# Designing a minibinder against a Lon N-terminal domain protein

The target is a Lon N-terminal domain-containing protein from Bacteroidota, possibly a single domain of it.

Target sequence: MSELIKIPMFPLSIFPMPGELVPLHIFEPRYKQLLQEAETKDIGFGIYFNHPLNETKFGSWVKLESVIKRYPGGESDIIVKCLDLFTMSSLSKTFRDKLYPGGEVQMMEVRFEPVTQIALLEKYNAFAQFMNMKSTALPNVWQVANDLNLDFASRLKLVSLDEAKRLIYLSSQLSYQLELLQHAEKSKDVFHLN

Starting binder, 81 residues: MTKDELAEKLARIVEERSKDEPGEATREEYAEAFREYLDEGYLVALASIFESGYPDSERFLPHIKRILLMHILRLRRRRRR

The two are predicted to dock like this:
Amino acid sequence: MSELIKIPMFPLSIFPMPGELVPLHIFEPRYKQLLQEAETKDIGFGIYFNHPLNETKFGSWVKLESVIKRYPGGESDIIVKCLDLFTMSSLSKTFRDKLYPGGEVQMMEVRFEPVTQIALLEKYNAFAQFMNMKSTALPNVWQVANDLNLDFASRLKLVSLDEAKRLIYLSSQLSYQLELLQHAEKSKDVFHLN
Amino acid sequence: MTKDELAEKLARIVEERSKDEPGEATREEYAEAFREYLDEGYLVALASIFESGYPDSERFLPHIKRILLMHILRLRRRRRR
């Protein structure tokens, strides 16, 4: 069991998965302060997934990847990268003496080891081929999840599962999405007649 | 720039950069998906990424199209009228 730590927090209505790059538009003074500190101090921060379905209080630990554009008014367009996940036990209005929130979290310490299960790899390759995607030969579970572009409910489900059940779930999602895409392609030519 | 104008701009960029993939989705489908699925701040930042140059936009185009896929499929079903 990892101990609780206090981190900077940025509540948003998104749930980035490990490895995902996320564009953000930073305009509020409190989050301009957070950005300045992320630029100068190489700190990470939490994106807390503020959503009614998020009963477990999952979030994403991210770091600044790049600043794309700075505006005359002090706003910025940035990319952050999700590096880990956490569960949040408490949220504070301010982190120490800062303008932005803070939270107590337990880090999940997600792992990025390649998938070795052949059945999953075969389904992933079939999905990638159908989608005409460039993919790695040995993806980890998060790369598979990111290529599936799961909705928020499915992301919450995936994260709540243990490692063995995640593989089963991803396999189901690959099959489901491939069937859905193939069915939608065929049913474009068939209408309901009443 | 309004969210509607931003969504239209992004849809044009996605359509132009996806012309090697005919029949996947129309510009109108992309614009509707951008408006309905993503907030304005995300669209602002995404537009900046596409305008920033080659490396950043290459990383995001296929990712964005996959994010919007389920909604585009819903739009196609609604268009049976």

The site spans strands carrying target L21, P23, H25, I68 and I79, a helical patch around M131, L180 and L181, and nearby loops. All structures and binding effects here are computed, not measured, and may be mistaken.

Each step edits the parent sequence, the best binder so far, and is compared with it. Residues are the binder's unless assigned to the target.

## The target's strands

Problem 1. Are V14I and V44T together neutral for binding?

Solution. No, they are predicted to help, and both enter the parent sequence. Position 14, in helix 1, has no steady target contact either way. T44, in helix 3, rests against target H25 as valine did. Its hydroxyl may suit that polar neighbor, but the contacts do not explain the gain, which comes despite R66 losing its salt bridge to target D147.

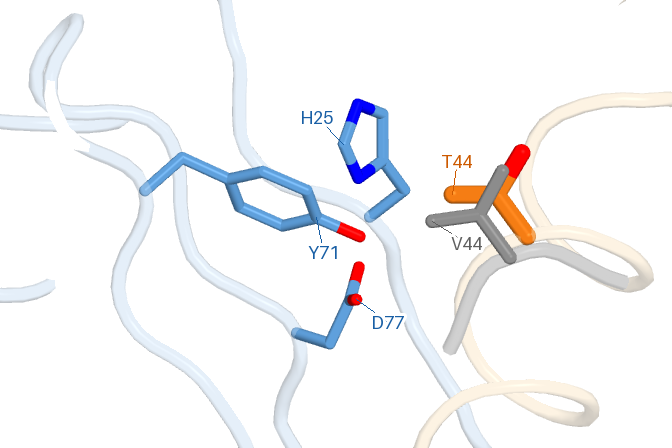
V44T with target H25, Y71 and D77; in the close-ups, the old side chain is gray, the new one orange and the target blue. Throughout, dashed lines are the polar contacts of just the one model drawn; some don't hold up in repeat predictions, and the text doesn't count them.

Problem 2. True or false: the F60W, L69R, M70L, I72V variant binds less tightly than the parent sequence.

Solution. False; predicted binding is roughly equal, so the parent stays. All four edits lie in helix 4. W60 covers target L21, P23 and I79 like phenylalanine, R69 retains target M131 and L181, and L70 trades target L180 for Q177. Position 72 lacks steady contact. The binder shifts, with Y54 replacing D56 against target I68 and I79.

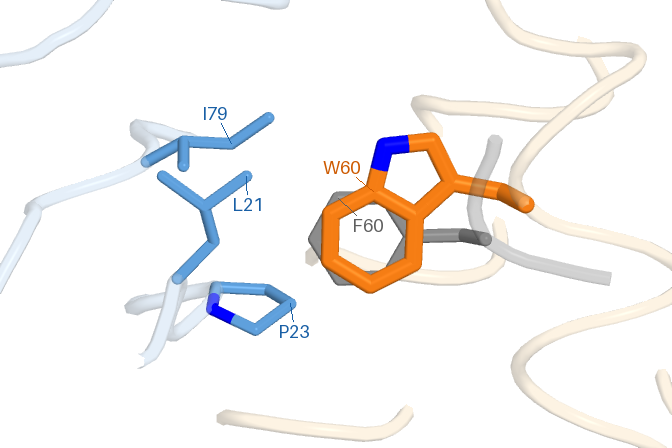
F60W with target L21, P23 and I79.

Problem 3. Does the E24N, T26S, F60W, L75R variant bind less well?

Solution. No, about as well in the prediction, and it is not kept. Loop positions 24 and 26 and helix 4 position 75 have no steady contact before or after. W60 keeps the same partners, suggesting that this hydrophobic patch accepts either aromatic ring.

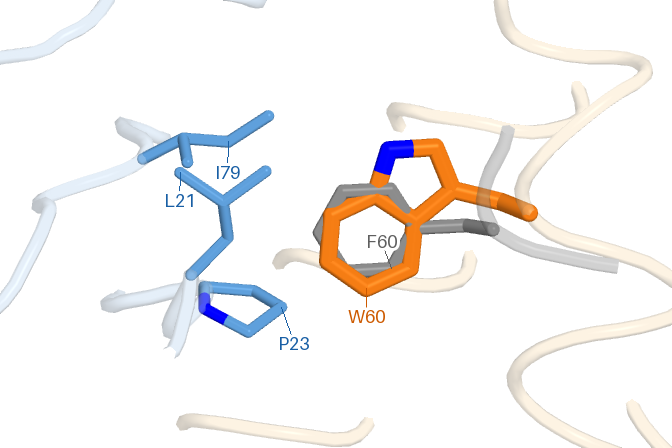
F60W beside target L21, P23 and I79.

## Helix 4 and the target's helices

Problem 4. Do R59W, F60M, L73Y and R80V strengthen, weaken or preserve binding?

Solution. They weaken it greatly, by this estimate. In the parent, R59 touches target L21, F60 the hydrophobic strand patch, L73 target A184 and R80 target F191. The variant cannot be placed reliably, so its contacts are unknown and no single edit can be blamed.

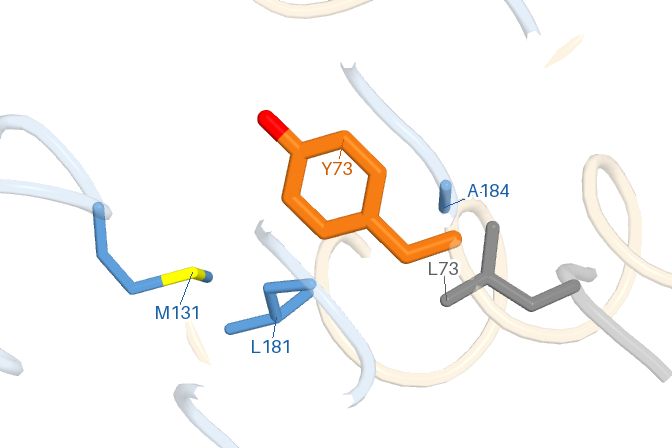
L73Y with target M131, L181 and A184.

Problem 5. Is binding lower or higher after G41S and L69R?

Solution. Much lower, as modelled. In helix 3, G41 only grazes target H25, whereas S41 hydrogen-bonds to its backbone. R69 leaves target M131 and L181 for L193, and L73 loses target A184. The lost hydrophobic packing may outweigh the new bonds, though step 2 tolerates arginine here.

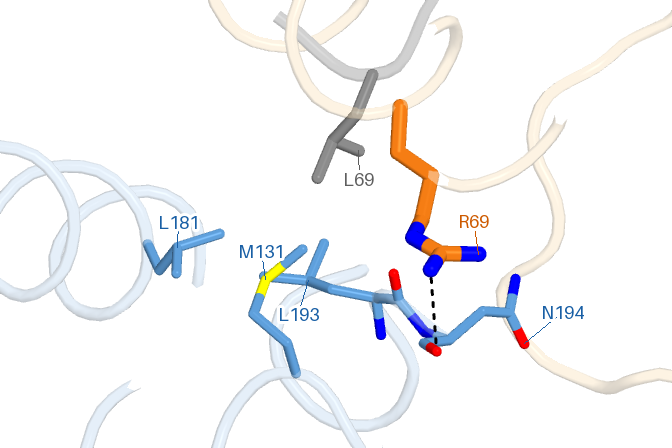
L69R with target M131, L181, L193 and N194.

## The binder's loops and neighboring helices

Problem 6. Do G23Y and T26M cost anything in binding?

Solution. Yes, a loss is predicted. The backbone of loop residue G23 hydrogen-bonds to target K188, while Y23 finds no steady partner. Position 26 has none either way. Glycine's flexibility may be what permits that bond.

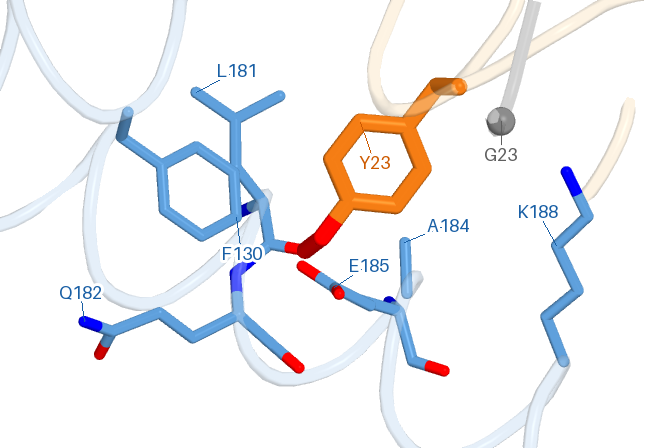
G23Y, with the old binder laid onto the new pose, and target F130, L181, Q182, A184, E185 and K188.

Problem 7. Is the pair G41S and M70L neutral?

Solution. No, it is computed to be strongly detrimental. S41 again bonds to the backbone of target H25, but L70 only brushes target L180, where methionine sat firmly, and R59 loses target L21. Branched leucine may lack the reach needed in this pose.

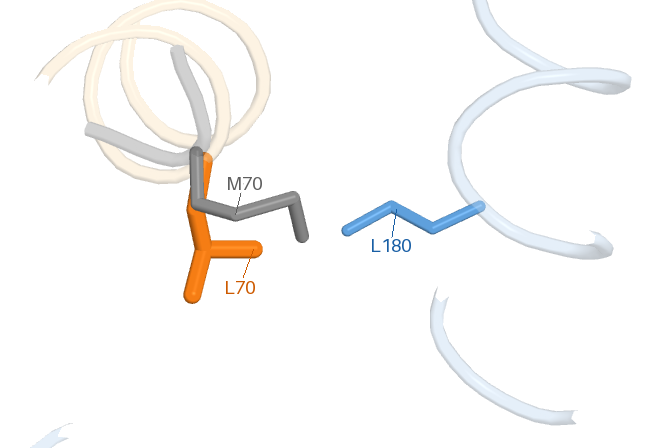
M70L with target L180.

Problem 8. True or false: the G23D, Y37Q variant binds less tightly.

Solution. True, according to the prediction. D23 gives up the backbone bond to target K188, and Q37, in helix 2, loses tyrosine's faint contact with target N149. As in step 6, the K188 bond goes with nothing replacing it at position 23, a plausible contributor.

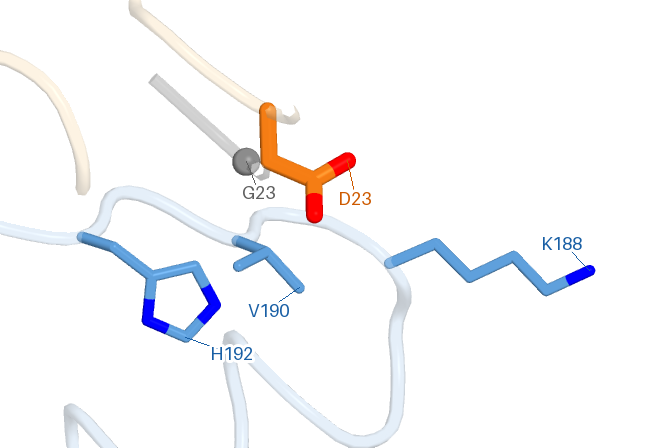
G23D with target K188, V190 and H192.

Problem 9. Does the G23D, D39M, T44I, F60W variant bind less well?

Solution. No, it is expected to bind better, and becomes the parent sequence. Loop residue M39 packs against target I14, where aspartate had no steady contact; a flexible nonpolar chain suits that partner. I44 retains target H25, and W60 retains target L21, P23 and I79. D23 loses the K188 bond and just grazes target H192.

Elsewhere, Y42 gains target V22, and Y54 gains target I68 and a hydrogen bond to target S66, while D56 and R59 lose packing. Added hydrophobic contact may explain the gain, but no edit is isolated.

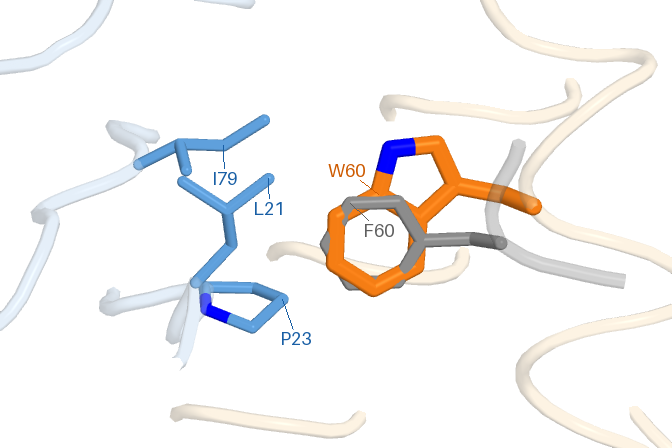
F60W shown with target L21, P23 and I79.

Problem 10. What is your best estimate for M39D, E40A, W60F and M70L?

Solution. They weaken predicted binding sharply. D39 releases target I14, and F60 loses target I79. Position 40, in helix 3, has no steady contact either way. The binder shifts, and L70 exchanges target Q177 and L180 for F127, M131 and L148, keeping L181. Undoing part of step 9 plausibly contributes.

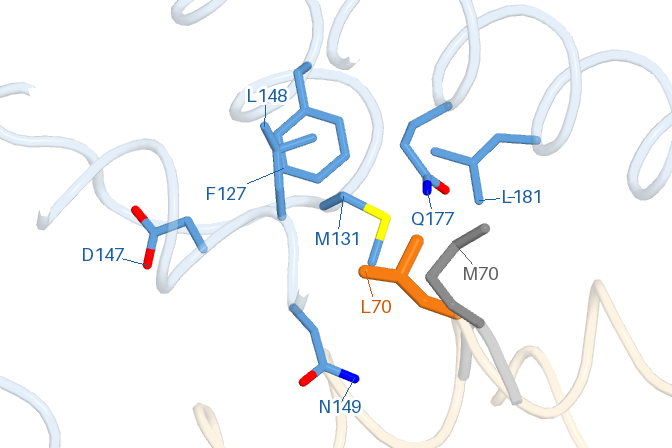
M70L with target F127, M131, D147, L148, N149, Q177 and L181.

## The target's C-terminal helix and tail

Problem 11. Is binding lower or higher after W60L, L73M, R76M and R80Q?

Solution. Far lower in the model, which finds no dependable placement. The edits remove the ring on the strand patch, the leucine against target L180 and L181, R76's light touch on target D189, and R80's salt bridge to that aspartate. Any of these could matter.

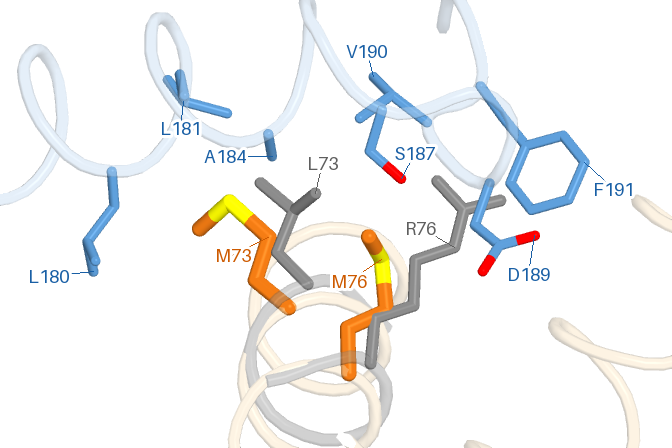
L73M and R76M with target L180, L181, A184, S187, D189, V190 and F191.

Problem 12. Do E24T and L46K cost any binding?

Solution. Yes, the predicted loss is large, and the binder's position becomes uncertain. In this parent, E24 lies against target V190 and F191, which shorter threonine may not reach. L46, in helix 3, scarcely meets target P23, so lysine might instead disturb the binder's own packing.

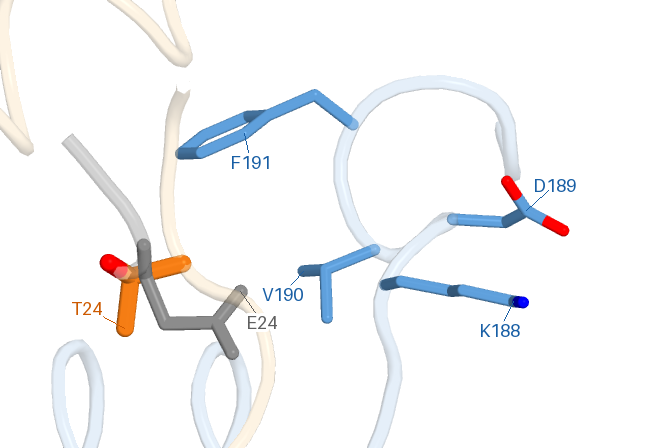
E24T with target K188, D189, V190 and F191.

## Across helices 3 and 4

Problem 13. Are G41S and M70L neutral on the current parent sequence?

Solution. Yes, about neutral as computed, and they are not kept. S41 bonds to the backbone of target H25, while L70 keeps target Q177 but loses L180 and L181. The same pair is strongly detrimental in step 7, so the contacts added since may cushion it.

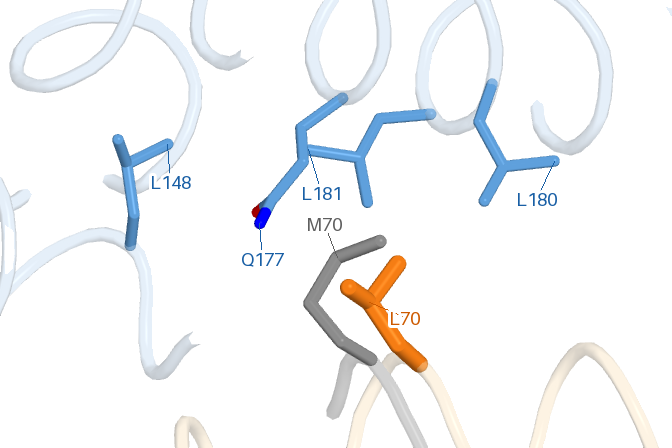
M70L with target L148, Q177, L180 and L181.

Problem 14. True or false: the A25L, W60F, L69A, R77A variant binds less tightly.

Solution. True, and by a wide predicted margin. Loop position 25 has no steady contact either way, F60 keeps tryptophan's partners, and A77 loses a faint touch on target L180. Small A69 gives up target M131, L181 and F191, making it the likeliest cause, although S48 also loses its hydrogen bond to target Y71.

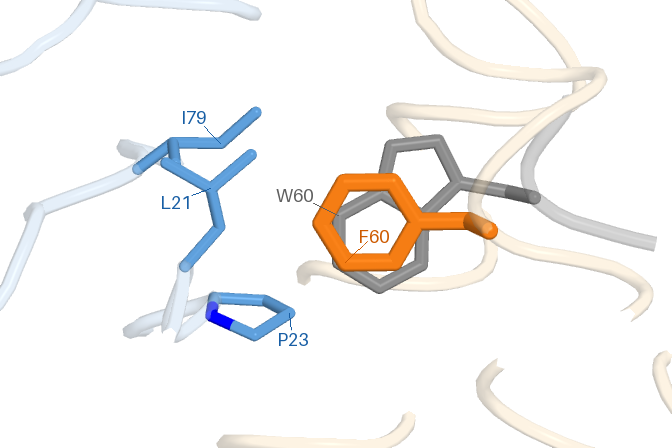
W60F with target L21, P23 and I79.

Problem 15. Does the L69R, M70L variant bind less well?

Solution. No, about as well in the model; the parent stays. R69 keeps only target M131, while L70 loses target L180 but adds F127 and M131. Arginine's long stem can pack where alanine cannot, and L70 may make up the remainder.

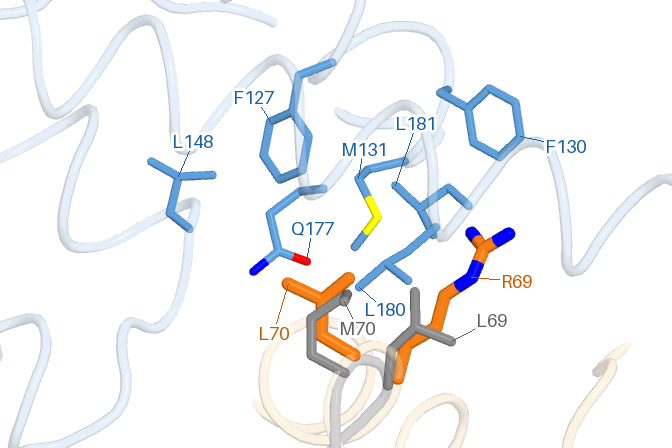
M70L and L69R with target F127, F130, M131, L148, Q177, L180 and L181.

Problem 16. Do G41L and Y54S strengthen, weaken or preserve binding?

Solution. They preserve it, by this estimate, and are not adopted. Unlike glycine, L41 packs against target H25 and F27, and it forms a backbone hydrogen bond with H25. Loop residue S54 loses tyrosine's contacts with target S66, I68 and I79. The gain and loss may cancel.

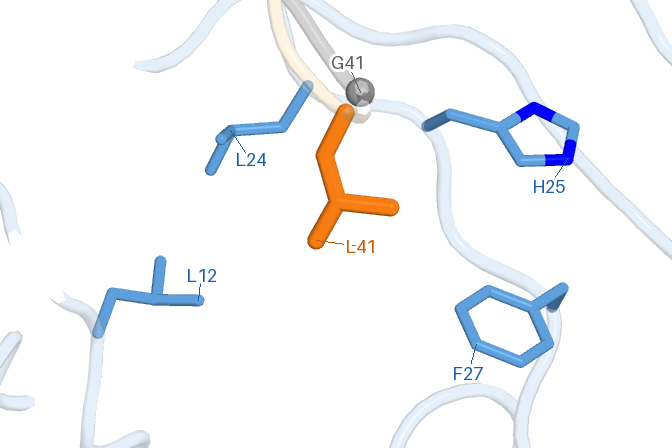
G41L with target L12, L24, H25 and F27.

## The whole interface

The best design comes from step 9. It differs from the start by V14I, G23D, D39M, V44I and F60W, and is predicted to bind far better, with a confidently modelled interface.

Final binder: MTKDELAEKLARIIEERSKDEPDEATREEYAEAFREYLMEGYLIALASIFESGYPDSERWLPHIKRILLMHILRLRRRRRR

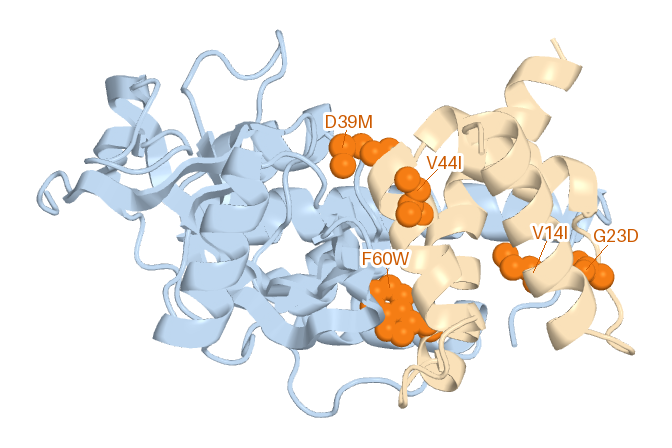
The final complex, with the target pale blue, the binder pale orange and side chains that differ from the start as orange spheres.

On the target's strands, the predictions favor an aromatic residue at binder position 60, over target L21, P23 and I79. Y42, I44, A45, I49 and Y54 extend that packing, S48 hydrogen-bonds to target Y71 and D77, and nonpolar M39 reaches target I14.

On the helical patch, they favor sizeable hydrophobic side chains: L69, M70 and L73, against target M131, L180 and L181. Along the tail, E24 lies on target V190 and F191, and positively charged R80 pairs with target D189.

The predictions argue against combinations that remove the ring at 60, shrink 69 to alanine, return 39 to aspartate, or pair T24 with K46. S41, R69 and L70 are tolerated in some settings but never appear in an improved design. Because every step combines edits, these preferences for individual positions remain inferences.